What a nanobody needs to hold a acidic helix and a strand edge on an NlpC/P60 domain

The surface this binder covers has three neighbouring parts: an acidic stretch of helix, a loop beside it, and a strand region lined mostly with polar side chains but broken by a few nonpolar ones. It belongs to the NlpC/P60 domain-containing protein from Geobacillus stearothermophilus. Domains of this family are commonly found in enzymes that cut bacterial cell-wall peptides. Structures and outcomes alike are computed here: plausible predictions from a model, not measurements.

Target sequence: MAGGTADVREAKQQVSAADSAATESSASLADRIIDIAEKYLGARYLYGASPSRTDVFDCSSFTMRVFGEAGISLPRTSIAQAQAGRTVSFGQLQKGDLVFFDTDSNGTINHVGIYAGNGQMINATVSLGVTYSSLTSSYWKTRFVKAVRVLN
Starting nanobody sequence: QVQLQESGGGLVQAGGSLRLSCAASGGTRTILVMAWFRQAPGKAREFAAGILIVRGTTDYEDSVKGRFTISRDNAKNTMYLQMNSLKPEDTAVYYCAAAVNVRSLTVRKEKDYGYWGKGTQVTVSS

This is the structural model for those sequences.
């Protein structure tokens, strides 16, 4: 191992399916989360949608469903989800991070999305339902509050 | 707002090549998908090629697959269409299109694009 990086590419006991599930990398899990989120593109918005529904979402029920299908439990509200992981800066965003917004400009988080890489997120919006949106648009950039990482 | 400007059109003999460019400006970081559509005289505008920027994937209408290559230079915010082995049937006005939201993974639907260039004429002579 050189330069302080651990190179464990050696064929150290081909990992079993159970071990692979237990040791799935954060990047692989993040890709799965985005794949799950994309299954719901176009689903309509319903404020207060039950977490059990897959045909309509609000912003936080969407993230709850997506992460839940990947084996990660999130709390029901965007405010609670904003405390469910470690805070990351906008410049350190990685695929699978949760991003939070104040769309009413009242100082309170009221919206959440899933960072999909390259300045983009998937979120459930009132007007478009579940859609890709750009974090760097004037609308979302000025309303950004924080991001958290719930993946290791 | 996003603005798109095409260039590179012109007259070319059958079997020849052209490279179209679409320069994007005004909020280019918000663009999530780009495509080329074309409109032959007297016909509806139809999809030719597209790139889904969020996944880095491309799609082509069957009649151009293998002859046309779409690409994007992220640093220059410019999309290209390399058109090889051109046929008279490729004669059309070529339009660059962009969208800032994606509600499905298909890139072929004209109605999903909110921003359009003015078009560039490609004429392929026999």
């Amino acid at each position: 191992m050189a330069g302080g990086t651990a190179d464990v590419r050696e064929a150290k006991q081909q990992v079993s399916a159970a071990d692979s599930a237990a040791t799935e990398s954060s990047a692989s899990l993040a890709d799965r989360i985005i794949d799950i989120a994309e299954k719901y593109l176009g689903a309509r918005y319903l404020y207060g949608a039950s977490p059990s529904r897959t045909d309509v979402f609000d912003c936080s029920s969407f993230t709850m469903r997506v992460f839940g299908e990947a084996g990660i439990s999130l709390p029901r509200t965007s405010i609670a989800q904003a405390q469910a992981g470690r805070t990351v800066s906008f410049g350190q965003l990685q695929k699978g991070d949760l991003v939070f917004f104040d769309t009413d400009s009242n100082g309170t988080i009221n919206h959440v999305g899933i960072y999909a890489g390259n300045g983009q997120m998937i979120n459930a919006t009132v007007s478009l339902g579940v859609t890709y949106s750009s974090l760097t648009s004037s609308y979302w950039k000025t309303r950004f509050v924080k991001a958290v990482r719930v993946l290791n | 707002q996003v603005q798109l400007q095409e260039s590179g059109g012109g007259l070319v003999q059958a079997g020849g090549s052209l490279r179209l460019s679409c320069a994007a400006s005004g909020g280019t970081r918000t663009i999530l998908v780009m495509a080329w559509f074309r409109q032959a005289p007297g016909k509806a505008r139809e999809f030719a090629a597209g790139i889904l920027i969020v996944r880095g994937t491309t799609d082509y209408e069957d009649s151009v697959k293998g002859r046309f290559t779409i690409s994007r230079d992220n640093a220059k915010n410019t999309m290209y269409l390399q058109m090889n082995s051109l046929k008279p049937e490729d004669t059309a006005v070529y339009y660059c299109a962009a969208a800032v939201n994606v509600r499905s993974l298909t890139v072929r639907k004209e109605k999903d694009y909110g921003y359009w260039g003015k078009g560039t004429q490609v004429t392929v002579s026999s």

Residues are numbered sequentially along each chain, not by an antibody scheme. The nanobody reaches the target with three loops, CDR1, CDR2 and CDR3. At the start, CDR1 lies near target Ser133, Ser134 and Ser137. CDR2 spans from target Gln120 and Tyr132 to the acidic pair Asp35 and Glu38. CDR3 runs along target Leu128, Thr131 and Tyr132 to Leu41 and Gly42. Each round tests replacements on the working design, meaning the best so far, and only a better variant takes its place.

Q: Round 1 combines Arg29→Gly + Thr57→Arg. Binder Arg29, in CDR1, only grazes target Ser134 and Thr136, and Thr57, in CDR2, has no steady contact. What changes?
A: Overall, almost nothing: the variant performs about on par in silico, and the working design stays. Gly29 gains a backbone hydrogen bond to target Ser134, and Arg57 forms a salt bridge with Glu38. Elsewhere, binder Asn101 loses its hydrogen bond to the backbone of Tyr132, so gains and losses may roughly cancel.

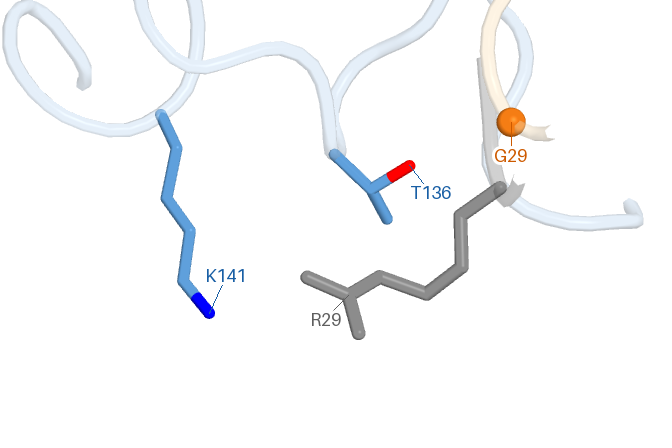
Arg29→Gly in close-up, with the old side chain gray, the new residue orange, and target Thr136 and Lys141 blue. Throughout, dashed lines are the polar contacts of just the one model drawn; the description keeps to bonds found in a majority of the models.

Q: Round 2 tries Val54→Ser + Leu105→Val. Val54, in CDR2, rests against target Gln120 and Tyr132; Leu105, in CDR3, lies against Glu38 and Leu41. Do smaller side chains serve here?
A: The pair underperforms in silico, and the working design is kept. The model offers no trustworthy pose, so new contacts cannot be read. One possible reason is that serine is more polar than valine and suits a nonpolar contact less well.

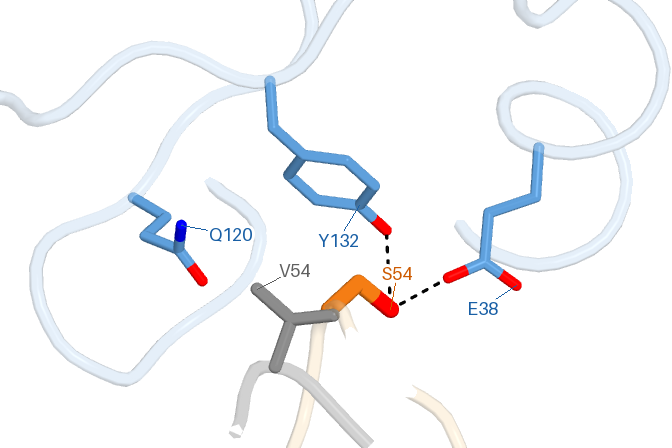
Val54→Ser in close-up, with target Glu38, Gln120 and Tyr132.

Q: Round 3 joins Leu32→Phe + Asn101→Gly. Leu32, in CDR1, sits against target Gln120, Tyr132 and Ser133. Asn101, in CDR3, touches Leu128 and hydrogen-bonds to Ser133 and to the backbone of Tyr132. Is the trade worthwhile?
A: It is predicted to diminish binding, so the working design does not change. The new placement is too uncertain to interpret. Glycine has no side chain with which to replace asparagine's hydrogen bonds, which may contribute.

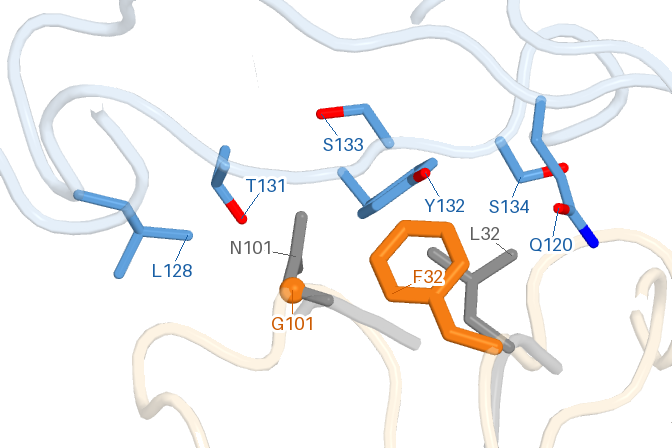
Leu32→Phe and Asn101→Gly laid onto the earlier design's pose, with target Gln120, Leu128, Tyr132 and Ser133 among the residues drawn.

Q: Round 4 makes Ile31→Val + Leu32→Tyr, both in CDR1. Ile31 lightly meets target Gln120, while Leu32 has the contacts described in round 3. Could an aromatic ring with a hydroxyl group do better?
A: The model expects weaker binding, and the variant is set aside without a reliable pose. Tyrosine is bulkier than leucine, so crowding is a possible explanation, though the change at 31 is not separated from it.

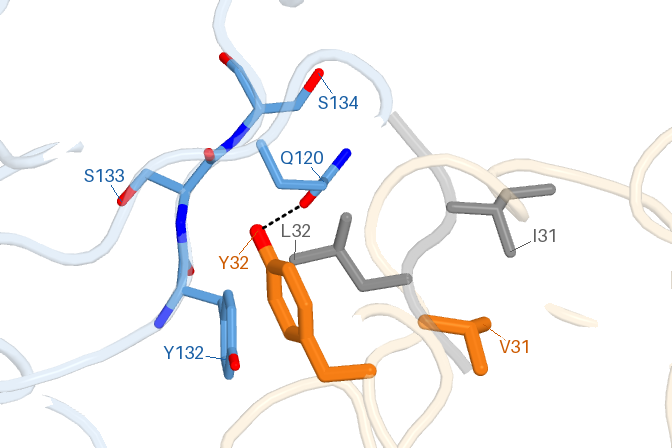
Ile31→Val and Leu32→Tyr in close-up, with target Gln120, Tyr132, Ser133 and Ser134.

Q: Round 5 pairs Arg55→Tyr + Arg103→Ser. Arg55, in CDR2, forms salt bridges with target Asp35 and Glu38. Arg103, in CDR3, touches Leu128, hydrogen-bonds through its side chain to the backbones of Gly42 and Leu128, and shares a backbone-to-backbone hydrogen bond with Gly42. Can uncharged residues stand in?
A: This variant underperforms in silico, leaving the working design in place. Its interface is not confidently modelled. Neither newcomer carries a positive charge, and the lost pairing with the acidic helix probably matters.

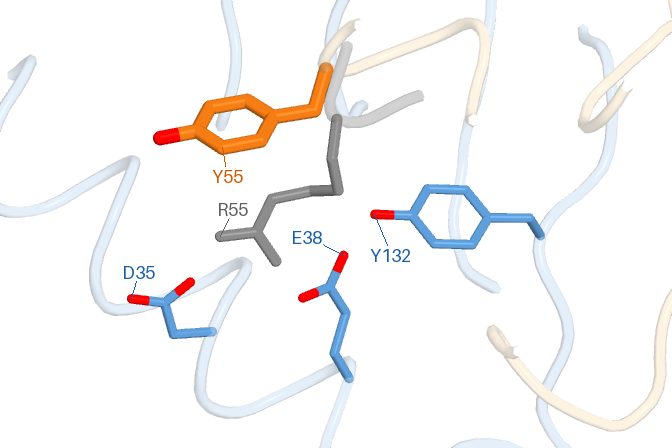
Arg55→Tyr laid onto the earlier design's pose, with target Asp35, Glu38 and Tyr132.

Q: Round 6 changes neighbours in CDR3: Val102→Ser + Arg103→Thr. Val102 rests on target Tyr132 and uses its backbone to hydrogen-bond to Thr131 and Tyr132; Arg103 has the contacts given in round 5. How does the loop fare?
A: Binding is predicted to diminish, and the working design carries on. No dependable contacts emerge. Threonine is shorter than arginine and uncharged, so it may not reach the same partners.

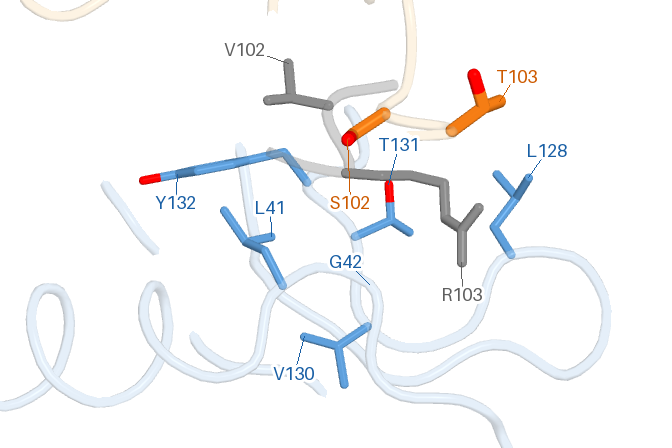
Val102→Ser and Arg103→Thr laid onto the earlier design's pose, with target Gly42, Leu128, Thr131 and Tyr132 among the residues drawn.

Q: Round 7 tests Thr30→Pro + Arg55→His. Thr30, in CDR1, lies against target Ser134 and Ser137, and Arg55 still bridges to Asp35 and Glu38. Is histidine enough of a base?
A: The variant falls short of the working design in silico and is dropped, with its pose unresolved. Histidine is mostly uncharged near neutral pH, so it is likely a weaker partner for two acids. The share due to proline is unknown.

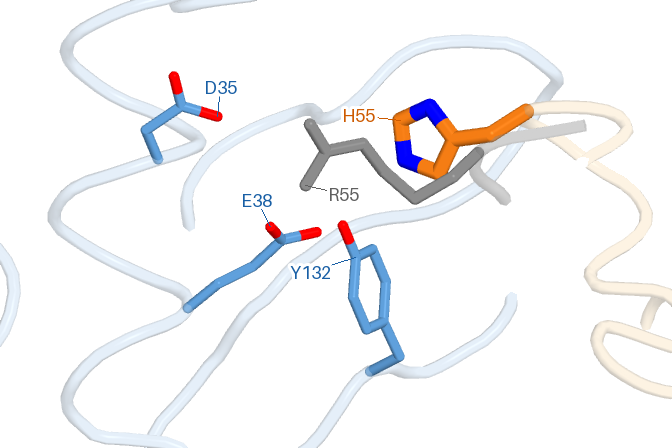
Arg55→His laid onto the earlier design's pose, with target Asp35, Glu38 and Tyr132.

Q: Round 8 brings four replacements: Arg29→Gly + Thr30→Ser + Leu32→Gly + Leu105→Arg. The first three alter the CDR1 residues near target Gln120 and Tyr132 to Thr136 and Ser137; the fourth alters the leucine against Glu38 and Leu41. What is the net effect?
A: The set is predicted to diminish binding, and the working design remains. The model does not settle its contacts. Arginine at 105 puts a charge where a nonpolar side chain met Leu41, a possible cost, but this round cannot single it out.

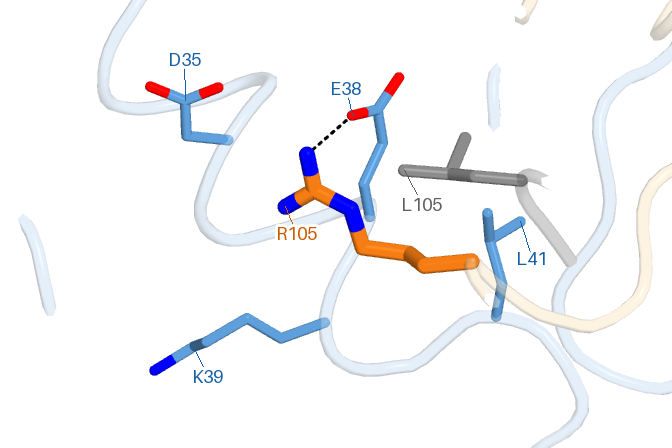
Leu105→Arg in close-up, with target Asp35, Glu38, Lys39 and Leu41.

Q: Round 9 applies Leu32→Val + Asn101→Leu + Arg103→Asn + Ser104→Arg. Leu32, Asn101 and Arg103 keep the contacts already described, and Ser104 just meets target Leu41. Does this reshuffled chemistry work?
A: It underperforms in silico, so nothing is carried forward, and the pose is unclear. Leucine's side chain cannot form the hydrogen bonds that asparagine's does, which may be part of the loss.

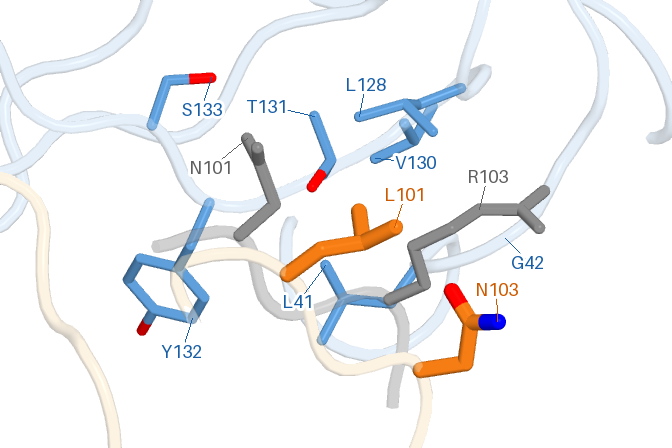
Asn101→Leu and Arg103→Asn laid onto the earlier design's pose, with target Gly42, Leu128, Tyr132 and Ser133 among the residues drawn.

Q: Round 10 tries Ile31→Thr + Leu32→Phe + Arg103→Lys + Ser104→Gly. Ile31 and Ser104 make only light contact, with target Gln120 and Leu41; Leu32 and Arg103 are more engaged. Does keeping the positive charge at 103 suffice?
A: Apparently not in this company: the model predicts poorer binding, and the working design holds. The new contacts are not defined. Lysine keeps the charge but has fewer hydrogen-bonding groups than arginine, which may count here.

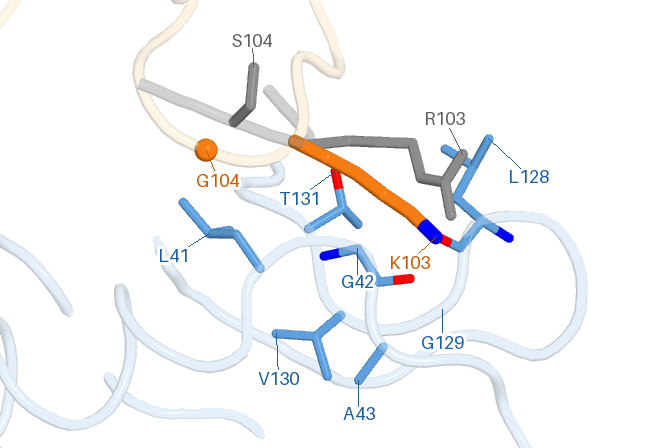
Arg103→Lys and Ser104→Gly laid onto the earlier design's pose, with target Leu41, Gly42 and Leu128 among the residues drawn.

Q: Round 11 rewrites four CDR3 positions in a row: Asn101→Gly + Val102→Ile + Arg103→Asn + Ser104→Leu. Together the old residues span target Leu128, Thr131, Tyr132 and Ser133 to Leu41 and Gly42. Can the loop absorb this?
A: The variant is predicted to diminish binding and is not adopted; its pose cannot be trusted. The hydrogen-bonding side chain at 101 is gone and the one at 103 is shorter and uncharged, a plausible but unisolated cause.

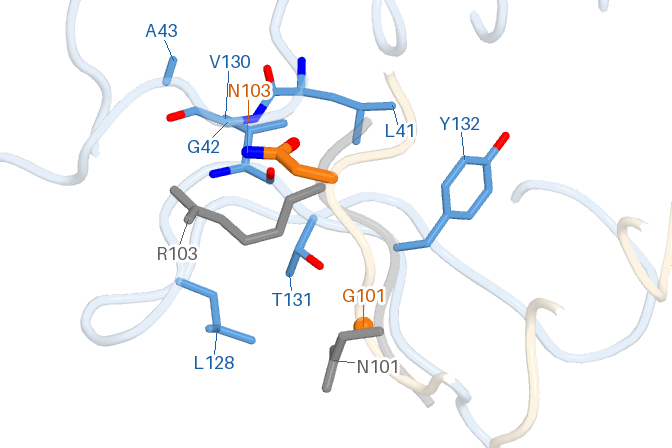
Asn101→Gly and Arg103→Asn laid onto the earlier design's pose, with target Gly42, Leu128 and Tyr132 among the residues drawn.

Q: Round 12 makes Arg103→Leu + Ser104→Ile. Arg103 meets target Gly42 and Leu128, and Ser104 lies at the margin of Leu41. Would greasier side chains suit this corner?
A: In silico the pair does worse than the working design, which stays. Where the new side chains settle is uncertain. Leucine can touch a nonpolar neighbour but cannot hydrogen-bond through its side chain, a likely drawback.

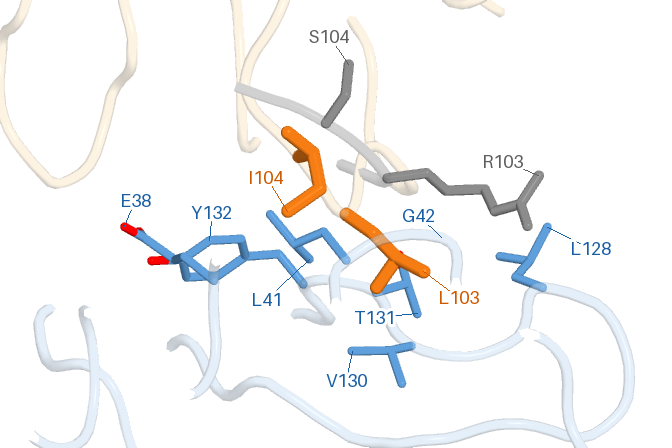
Arg103→Leu and Ser104→Ile laid onto the earlier design's pose, with target Leu41, Gly42 and Leu128 among the residues drawn.

Q: Round 13 combines Arg29→Gln + Leu32→Met + Val102→Ala + Arg103→Trp. Arg29 has slight contact with target Ser134 and Thr136, while the other three sit at the positions examined above. Does a large aromatic at 103 pay off?
A: The combination is predicted to diminish binding, and the working design is retained. No reliable interface is modelled. Tryptophan is large but uncharged, so it may be a poor substitute for arginine; the round does not isolate it.

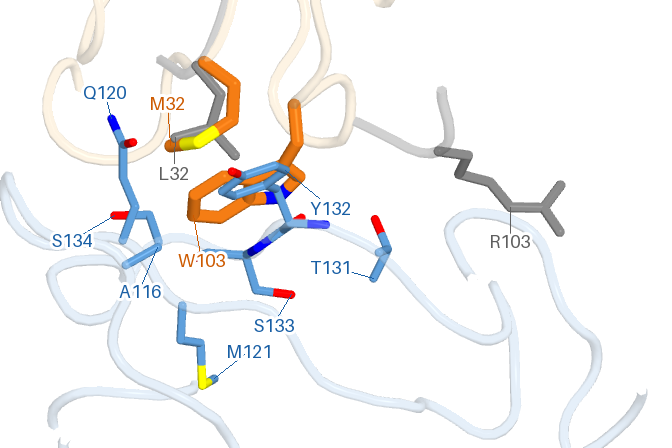
Leu32→Met and Arg103→Trp laid onto the earlier design's pose, with target Gln120, Tyr132 and Ser133 among the residues drawn.

Q: Round 14 applies Ile53→Phe + Val54→Ala + Val100→Glu + Val102→Ala. Ile53 has no steady contact, Val54 rests against target Gln120 and Tyr132, Val100 skims Tyr132, Ser133 and Ser134, and Val102 holds Thr131 and Tyr132. What follows?
A: The variant outperforms in silico and becomes the working design. Ala54 keeps its old contacts and adds backbone hydrogen bonds to target Asn118 and Gln120. Ala102 keeps all of its contacts, Phe53 lightly meets Asn118 and Gln120, and Glu100 has no steady partner. Smaller alanine at 54 may allow a closer approach, but credit belongs to the set.

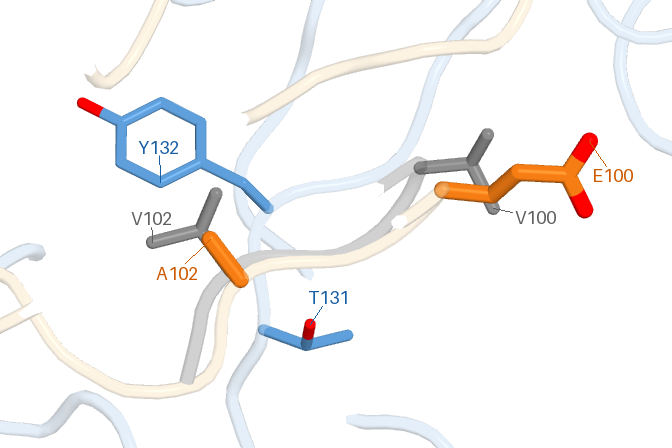
Val100→Glu and Val102→Ala in close-up, with target Thr131 and Tyr132.

Q: Round 15 returns to CDR1 with Arg29→Gly + Thr30→Ser. In the current working design, Arg29 makes a backbone hydrogen bond to target Thr136, and Thr30 rests on Ser137. Does trimming both help?
A: The pair is predicted to boost binding and is carried forward. Gly29 keeps the bond to Thr136 and adds another from its backbone to Ser134, while Ser30 stays against Ser137. Less side-chain bulk may ease this approach.

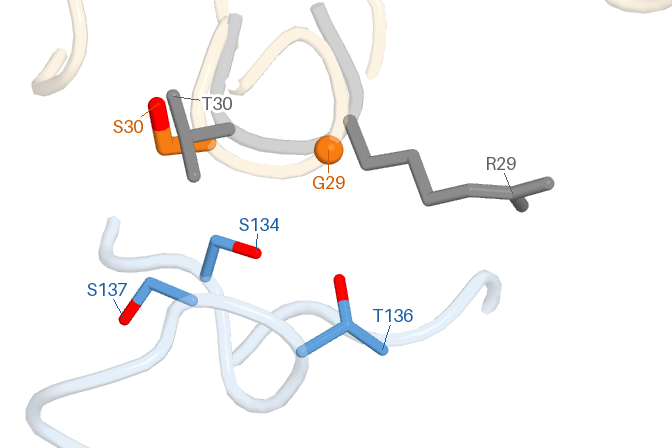
Arg29→Gly and Thr30→Ser in close-up, with target Ser134, Thr136 and Ser137.

Q: Round 16 makes Leu32→Gly + Thr57→Arg. Leu32 now lies against target Gln120, Tyr132, Ser133 and Ser134, and Thr57 has no steady contact. Is giving up that leucine a fair exchange?
A: The variant outperforms by a large margin in silico and becomes the working design. Gly32 merely brushes Gln120 and Ser134, but Arg57 forms a salt bridge with Glu38. Nearby, Ser30 and Ile31 gain backbone hydrogen bonds to Ser134, while Gly29 exchanges its bond to Ser134 for a backbone-to-backbone one with Ser137. The opposite charges at 57 and Glu38 likely help, though the two replacements are not separated.

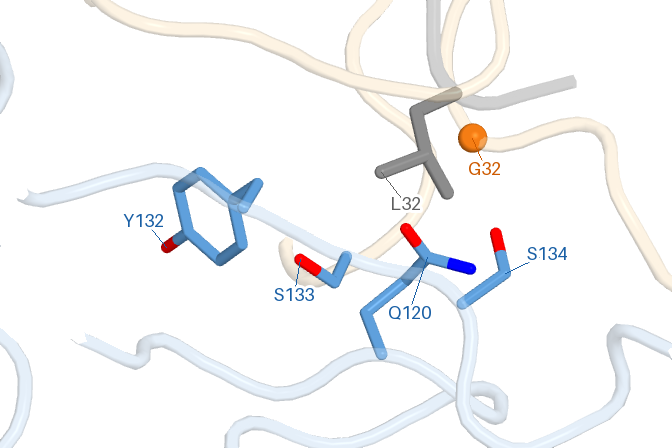
Leu32→Gly in close-up, with target Gln120, Tyr132, Ser133 and Ser134.

Q: Round 17 replaces two CDR2 arginines: Arg55→Leu + Arg57→Tyr. Arg55 now bridges to target Asp31, Asp35 and Glu38 and rests on Ile34; Arg57 bridges to Glu38. Can the helix be held without them?
A: Binding is predicted to diminish sharply, and the working design stands. The model finds no dependable pose. Removing both positive charges facing an acidic helix is the likely reason.

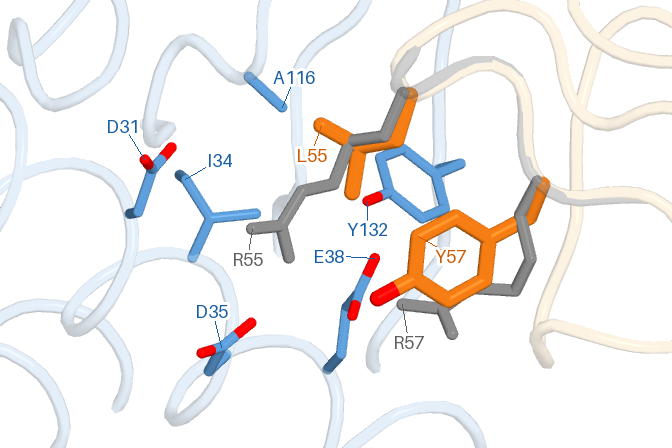
Arg55→Leu and Arg57→Tyr laid onto the earlier design's pose, with target Asp31, Ile34, Asp35 and Glu38 among the residues drawn.

That was the last round, so the design from round 16 is the overall best, predicted to be far better than the start. It carries Arg29→Gly + Thr30→Ser + Leu32→Gly + Ile53→Phe + Val54→Ala + Thr57→Arg + Val100→Glu + Val102→Ala.

Final nanobody sequence: QVQLQESGGGLVQAGGSLRLSCAASGGTGSIGVMAWFRQAPGKAREFAAGILFARGRTDYEDSVKGRFTISRDNAKNTMYLQMNSLKPEDTAVYYCAAAENARSLTVRKEKDYGYWGKGTQVTVSS

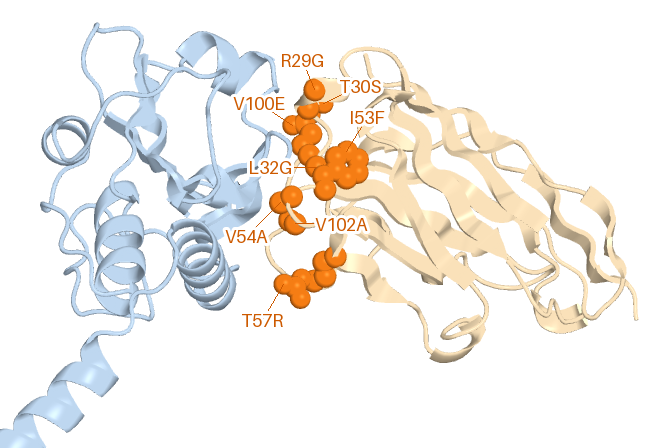
The whole final complex, with the target pale blue, the binder pale orange, and the side chains that differ from the start shown as orange spheres.

What does this target want from a binder? The predictions favor positive charge in CDR2 facing the acidic helix. Arg55 pairs with target Asp31, Asp35 and Glu38, and Arg57 adds a second partner for Glu38. Tyrosine, histidine and leucine at 55 all appear in weaker variants, always beside another replacement. Arg57 alone is no guarantee: in round 1 it formed its salt bridge without an overall gain.

In CDR3, they favor keeping Arg103 for target Gly42 and Leu128. Seven varied substitutes, lysine included, all came in losing combinations. Asn101 also looks worth keeping for its side-chain hydrogen bonds, as does nonpolar Leu105 against Glu38 and Leu41, though neither was tested alone. At 102, alanine preserves valine's contacts, so a small nonpolar residue is enough.

In CDR1, small residues at 29, 30 and 32 accompany the gains, and backbone hydrogen bonds to target Ser134, Thr136 and Ser137 do much of the visible work. Glycine at 32 still failed in round 8, so its value seems to depend on the rest of the design. At 54, small, nonpolar alanine sits well by Gln120 and Tyr132, whereas serine was part of a weaker pair.

The things to avoid, on these predictions, are stripping the arginines that face the helix and the Gly42 loop, removing the side chain of Asn101, and placing bulky aromatics at 32. Because every round changed at least two residues, these remain leads for single-replacement tests, not settled rules.